Client: My target is a copper chaperone from Phnomibacter: MKVLYSFLVLLLMTTAAQAQQPKQQRAEIKVPQATCEPCKQIIEQMAPKYVDGLIKINVIFKRGVVQVTWYPDRTNLEEIKTAIANAGFDADDVTANPDTYKKLPACCKKPEATPSPK

My starting design is a 72-residue minibinder: DYRRILEESIRYKLEFLREFPRYVRENGLSEEEAFRAKFRRVARGQRRIRELARELGLDPNRARRAFLPVFQ

Co-folded model of the target and the binder:
Amino acid sequence: MKVLYSFLVLLLMTTAAQAQQPKQQRAEIKVPQATCEPCKQIIEQMAPKYVDGLIKINVIFKRGVVQVTWYPDRTNLEEIKTAIANAGFDADDVTANPDTYKKLPACCKKPEATPSPK
Amino acid sequence: DYRRILEESIRYKLEFLREFPRYVRENGLSEEEAFRAKFRRVARGQRRIRELARELGLDPNRARRAFLPVFQ
Repeated sequence: MKVLYSFLVLLLMTTAAQAQQPKQQRAEIKVPQATCEPCKQIIEQMAPKYVDGLIKINVIFKRGVVQVTWYPDRTNLEEIKTAIANAGFDADDVTANPDTYKKLPACCKKPEATPSPK
Repeated sequence: DYRRILEESIRYKLEFLREFPRYVRENGLSEEEAFRAKFRRVARGQRRIRELARELGLDPNRARRAFLPVFQ
């Protein structure tokens, strides 16, 4: 009986600890410029420097998307998109910073762009 | 139209110049921590400018680009 209570208390404490983990949010961001390995490296190196609370970032250049996971009390999706845009990449509806875009490798610049009507 | 965007961008920069050095001192931020904190505030300002542009019926990306030179 006392041993059973000890196991129950341990289980309850373990469950409570898991319930206290910080909330996480996930999204996919369309980054059509992310079409080669160098683009993946640039985005994955730059974004963590400029965004607090980013847990995971993974560029899938076969699909031109960036998968992100973050703590919503530290950052949000708009700030993550802005970080990618300030690195020179269009990120969903946030267009690239032109100054950083000019410095990208050729495979990250894309295609003879007609500016979006905006 | 974009006059209000510029005015709000300048207001944000002036508030930043007043507030941010105090924030760095009061929290004892290292150079790297201060750089990250500055970048987050710039991104927040860019977000607010994009939101204002949407409210005014203006292009949010053009508004953000007008903000960039004000903030560097």

How does it sit?

Consultant: The structures and binding outcomes here are all computed, not measured. On the binder's second helix, F35 and F39 rest against target Y50, while R36 and R40 meet target K49 and D52. Further along, binder Q46 touches target T82, R47 pairs with target E79, and R50 with target E78 and D93. The third helix adds hydrogen bonds from N61, R64 and R65, mostly around target T95.

Client: Suppose I say F35→Y + R36→E + F39→M would impair recognition of the target. True?

Consultant: Not true; predicted recognition improves greatly, making this the current lead. Y35 and M39 stay against target Y50, and E36 adds a salt bridge to target K49. M39 lacks phenylalanine's reach to target A83 and N86, but binder A43 now meets A83, and binder R40 and R44 gain hydrogen bonds to the target backbone. No single edit can take the credit.

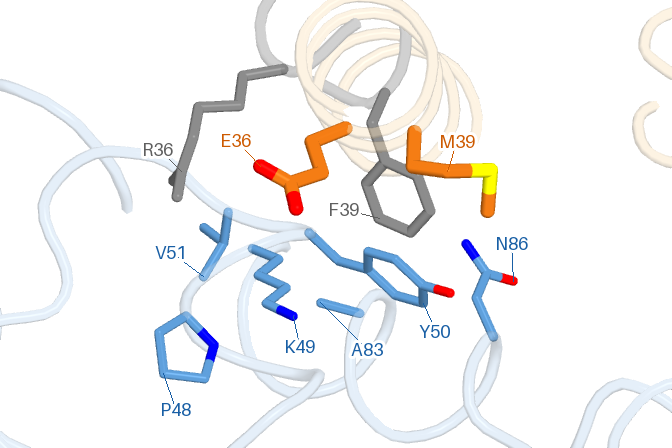
F39→M and R36→E near target K49, Y50 and N86, with old side chains gray, new ones orange and target residues blue. Each close-up shows one of several predicted models, with close polar atoms joined by dashes; the text counts only contacts that most of the models share.

Client: Does M39→L strengthen the binder's hold?

Consultant: No, predicted binding gets weaker. Leucine keeps target Y50 and adds K49, but binder E36 loses its salt bridge, A43 its packing and R44 its backbone bond. In this setting, a branched side chain may fit less easily than flexible methionine.

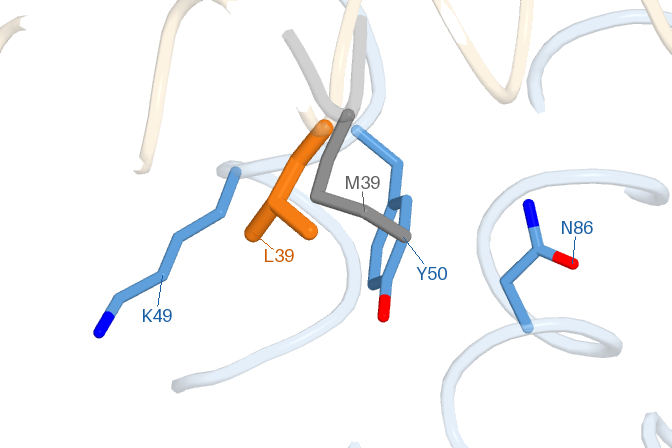
M39→L beside target K49, Y50 and N86.

Client: Does the F16→Y + M39→L + R47→V mutant outperform the current lead?

Consultant: No, it is predicted to underperform badly, with no reliable placement on the target. In the lead, F16 lies outside the interface, M39 meets target Y50 and R47 pairs with target E79. Leucine is already unfavorable alone, but the other edits' shares are unknown.

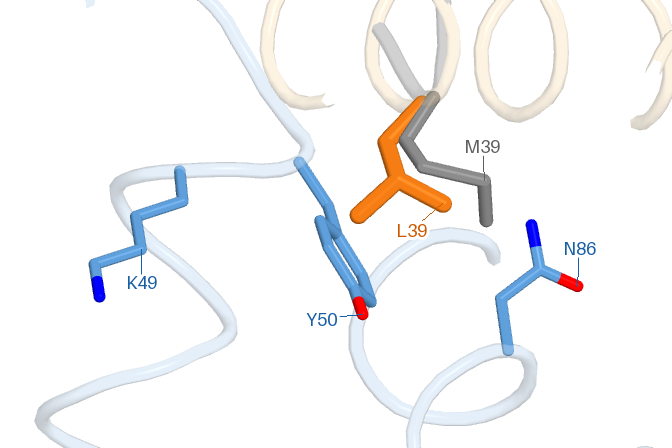
M39→L, overlaid on the earlier pose, near target K49 and Y50.

Client: How does R44→S + R47→I + R50→Q change affinity?

Consultant: It probably lowers it sharply, as the prediction finds no convincing pose. Binder R44 and R47 form salt bridges with target E79, and R50 with target D93. Removing all these positive charges plausibly leaves that acidic surface poorly matched.

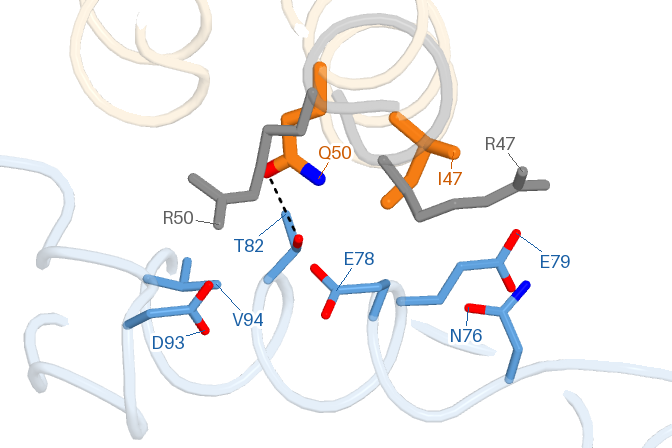
R47→I and R50→Q with target E78, E79 and D93.

Client: A43→I + Q46→E + R50→K + Q72→E would impair recognition. True?

Consultant: True, modelled recognition suffers, and the binder shifts. Position 43 moves from target A83 to Y50, E46 keeps target N86 but leaves T82, and K50 trades target D93 and V94 for E79 and T82. Binder R40 loses contacts, and E72 brings a negative charge near target D99. Repulsion and displacement could both contribute.

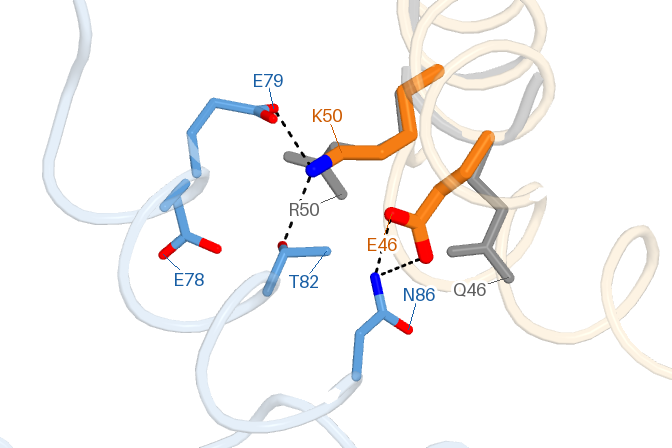
R50→K and Q46→E near target E79, T82 and N86, with the old binder overlaid on the new pose.

Client: Does E32→K + E36→H + Q46→M + L68→A tighten the hold?

Consultant: No, expected binding is far weaker, and no dependable pose emerges. The edits remove negative charges near target K49, the amide that bonds to target N86, and a leucine that grazes target N97. Lost polar pairing is a possible cause.

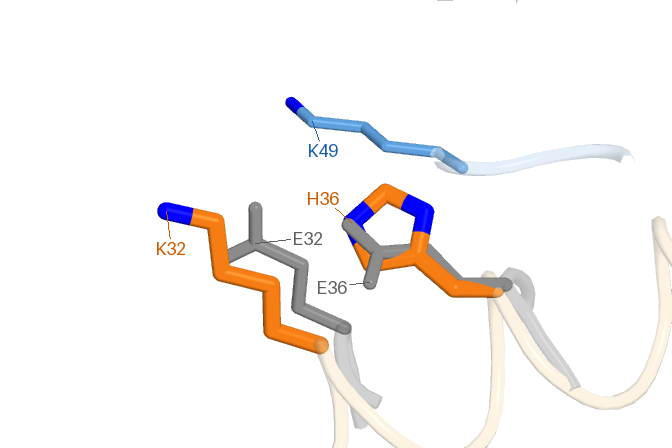
E36→H and E32→K, overlaid on the earlier pose, beside target K49.

Client: Does R50→F bind better than the current lead?

Consultant: No, it is predicted to do much worse. The ring lies against target D93 and V94 but cannot replace arginine's salt bridge to D93, and binder A43 and R44 also lose contacts. Filling this space is apparently no substitute for pairing the charge.

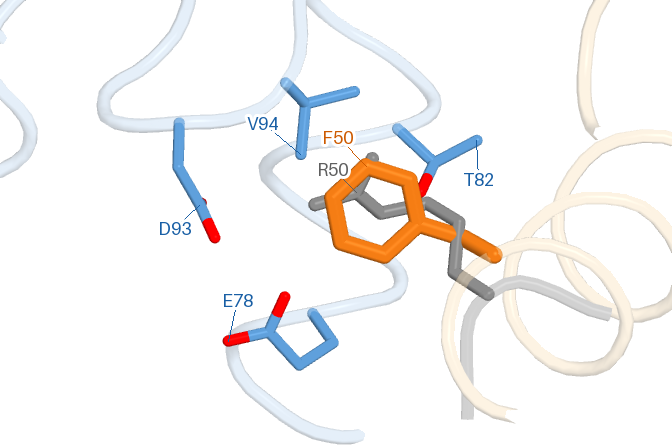
R50→F among target E78, T82, D93 and V94.

Client: What does Y35→H + R47→E + R65→K + L68→D do to affinity?

Consultant: Predicted affinity falls steeply, and the placement becomes uncertain. In the lead, Y35 rests on target Y50, while R65 and L68 only brush the target. E47 would face target E78 and E79, so repulsion is a reasonable suspect, though it is not isolated.

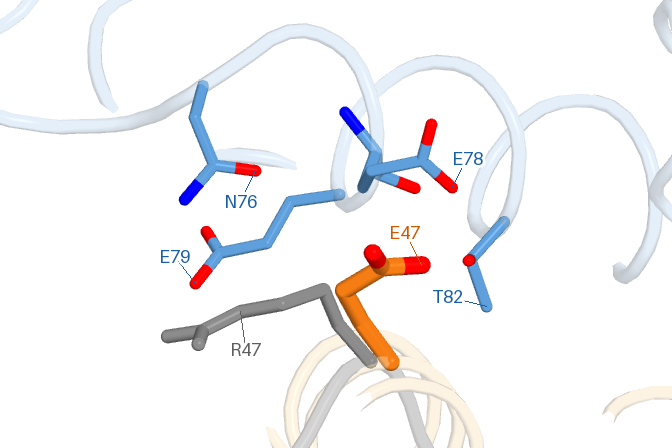
R47→E, overlaid on the earlier pose, near target E78 and E79.

Client: Is it true that E36→Q + A43→W + R65→S would impair recognition?

Consultant: Yes, severely in the prediction, which yields no trustworthy pose. Q36 gives up the charge that pairs with target K49, and S65 replaces a marginal contact with target T95. Tryptophan may also be too bulky where alanine sits against target A83.

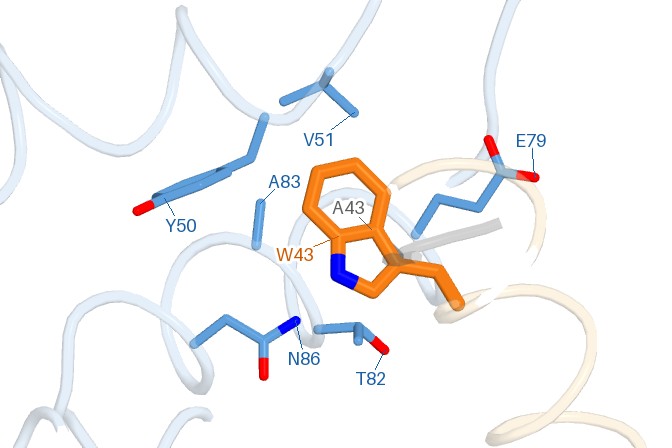
A43→W among target Y50, V51, T82 and A83.

Client: Does R47→V alone strengthen the hold?

Consultant: Yes, computed binding strengthens, and this becomes the current lead. Valine still lies against target E78 and E79, without the salt bridge. Binder N61 gains a hydrogen bond to target T95, while E36 loses its bridge to target K49 and touches Y50. A compact side chain may seat the helix better, a benefit hidden in the earlier combination.

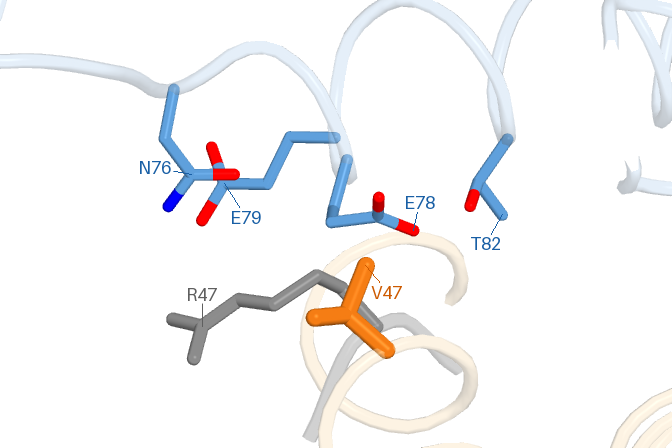
R47→V beside target E78, E79 and T82.

Client: Does Y35→E + E36→R + M39→L + A66→I outperform that design?

Consultant: Yes, it is predicted to bind better, so all these edits pass into the current lead. E35 lets go of target Y50, the restored R36 hydrogen-bonds to the backbone of target P48, and L39 covers target K49 and Y50. Binder A43 now meets Y50 too, while I66 makes no lasting contact. Leucine's earlier penalty may depend on its neighbors, or simply be outweighed.

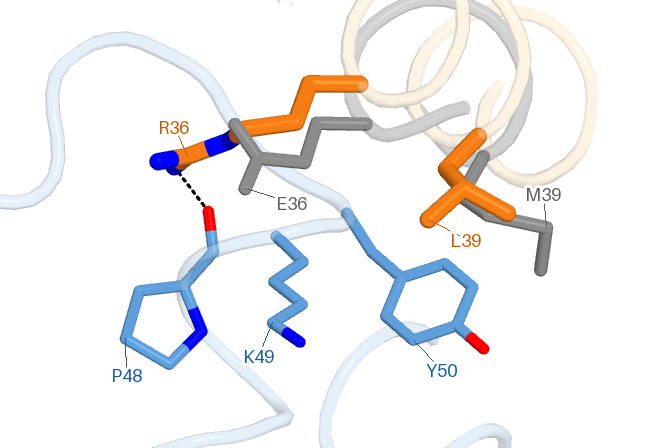
E36→R and M39→L with target P48, K49 and Y50.

Client: How does R62→A change affinity?

Consultant: Predicted affinity is about unchanged, so the lead stays. Neither side chain engages the target from this third-helix position.

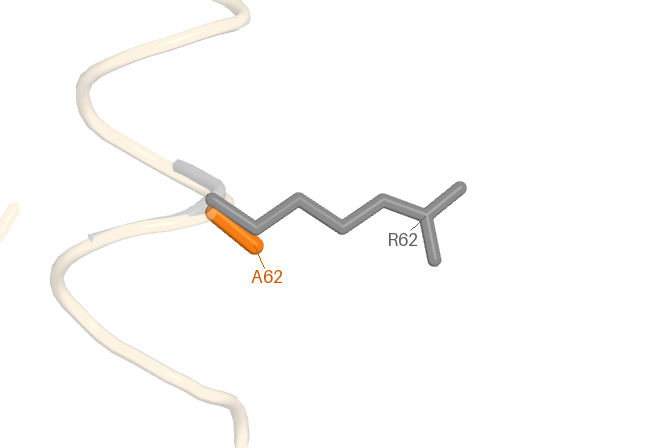
R62→A, with no target residue close enough to draw.

Client: V47→I would impair recognition. True?

Consultant: True, and the predicted loss is large. Isoleucine touches target E78, E79 and T82 just as valine does, yet binder L39, A43 and R44 each lose a contact. Its extra carbon may prop the helix away, whereas the longer arginine could bend aside.

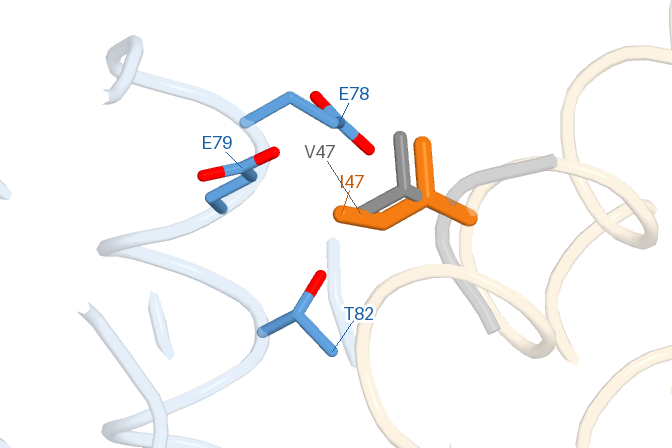
V47→I against target E78, E79 and T82.

Client: Does L14→E strengthen the hold?

Consultant: No, modelled binding stays roughly where it is, and the edit is not kept. This first-helix position has no stable target contact with either residue.

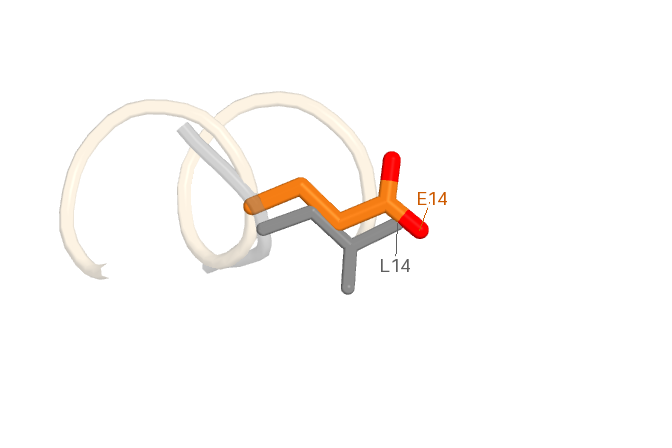
L14→E, with no target residue near enough to show.

Client: Does the L39→F + R44→I + L68→M mutant beat the current lead?

Consultant: No, it is expected to bind less well. F39 retains target K49 and Y50, and M68 retains target N97. I44, however, only skims target E79, losing both that salt bridge and the bond to target R74's backbone. That makes it the likeliest cause, though not a proven one.

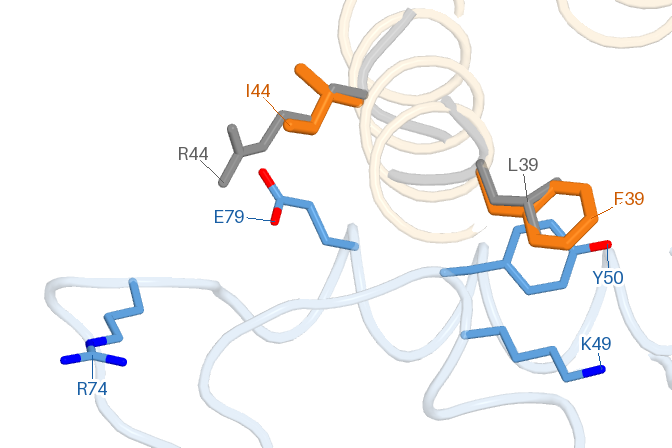
L39→F and R44→I with target K49, Y50, R74 and E79.

Client: How does R36→Y + R40→V + A43→S + Q46→S affect affinity?

Consultant: Expected affinity drops a long way, with no credible pose. In the lead, R36, R40 and A43 together cover target P48 through D52, and Q46 meets target T82 and N86. Changing them all probably disrupts too much of the second helix's binding face.

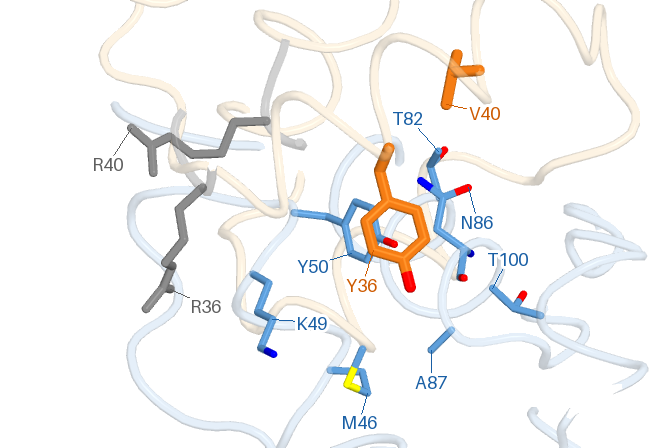
R36→Y and R40→V, overlaid on the earlier pose, near target K49 and Y50.

Client: F16→Y + R64→A + F71→M would impair recognition. True?

Consultant: Not true; predicted recognition holds steady, and the lead is unchanged. Binder positions 16 and 71 stay off the interface. A64 loses arginine's contacts with target N86, V94 and T95, and some second-helix contacts go too, while binder R50 gains a bond to target T82. The contacts don't explain why this costs so little.

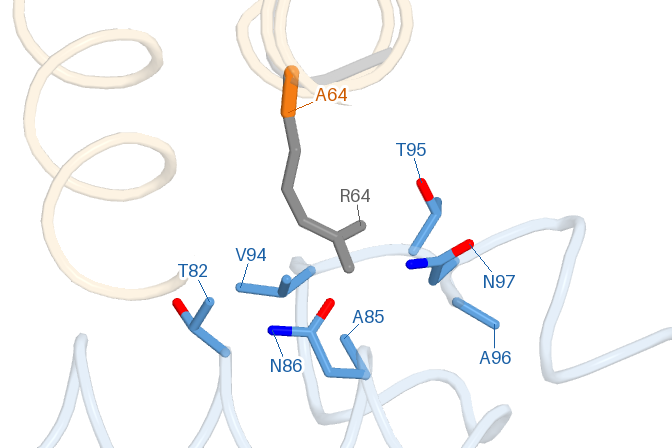
R64→A near target N86, V94 and T95.

Client: Does Y2→F + L39→M + I66→L strengthen the hold?

Consultant: No, computed binding is much the same, so the lead stands. M39 touches target K49 and Y50 as leucine does, and binder positions 2 and 66 remain uninvolved. Neither methionine nor leucine is consistently ahead at 39.

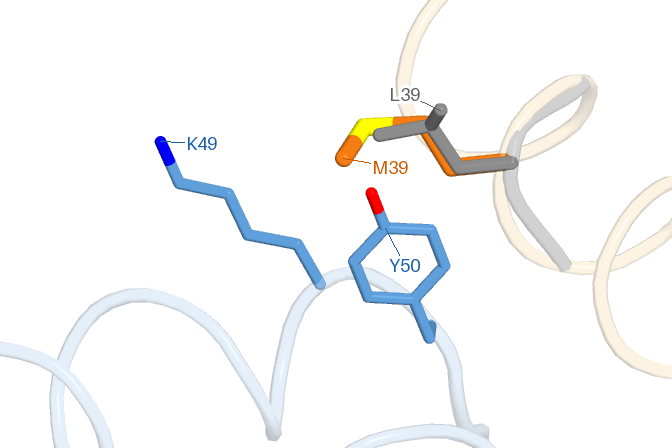
L39→M beside target K49 and Y50.

Client: Which design is best overall?

Consultant: The one carrying F35→E + F39→L + R47→V + A66→I relative to the start. It has a confidently modelled interface and far better predicted binding: DYRRILEESIRYKLEFLREFPRYVRENGLSEEEAERAKLRRVARGQVRIRELARELGLDPNRARRIFLPVFQ

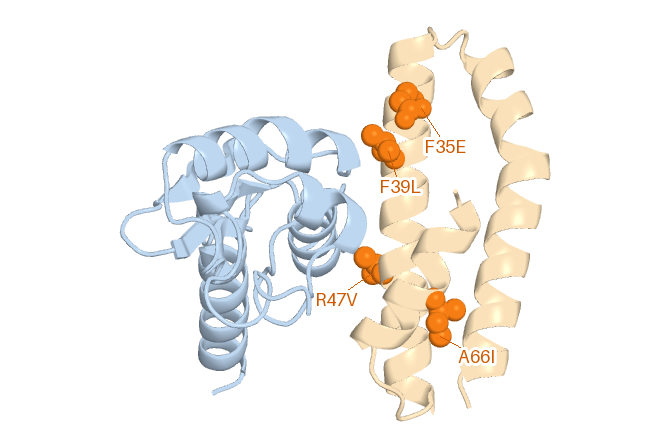
The final complex, with the target pale blue, the binder pale orange and side chains that differ from the start as orange spheres.

Client: What does this target want from a binder?

Consultant: The predictions favor a second helix that mixes modest nonpolar side chains with arginines. Around target P48 to D52, that means leucine or methionine at binder position 39 and a small alanine at 43, alongside R36 and R40. Across the acidic surface, they favor compact valine at 47, with R44, R50 and R54 pairing with target E79, D93 and E78 respectively. Binder Q46 and N61 supply hydrogen bonds to target N86 and T95, while R64 appears dispensable despite its contacts.

The clearest evidence, from single edits, favors V47 over arginine or isoleucine and R50 over phenylalanine. Combined edits suggest, less firmly, avoiding bulk at binder position 43, loss of arginine at 40 or 44, and negative charges facing target E78, E79 or D99.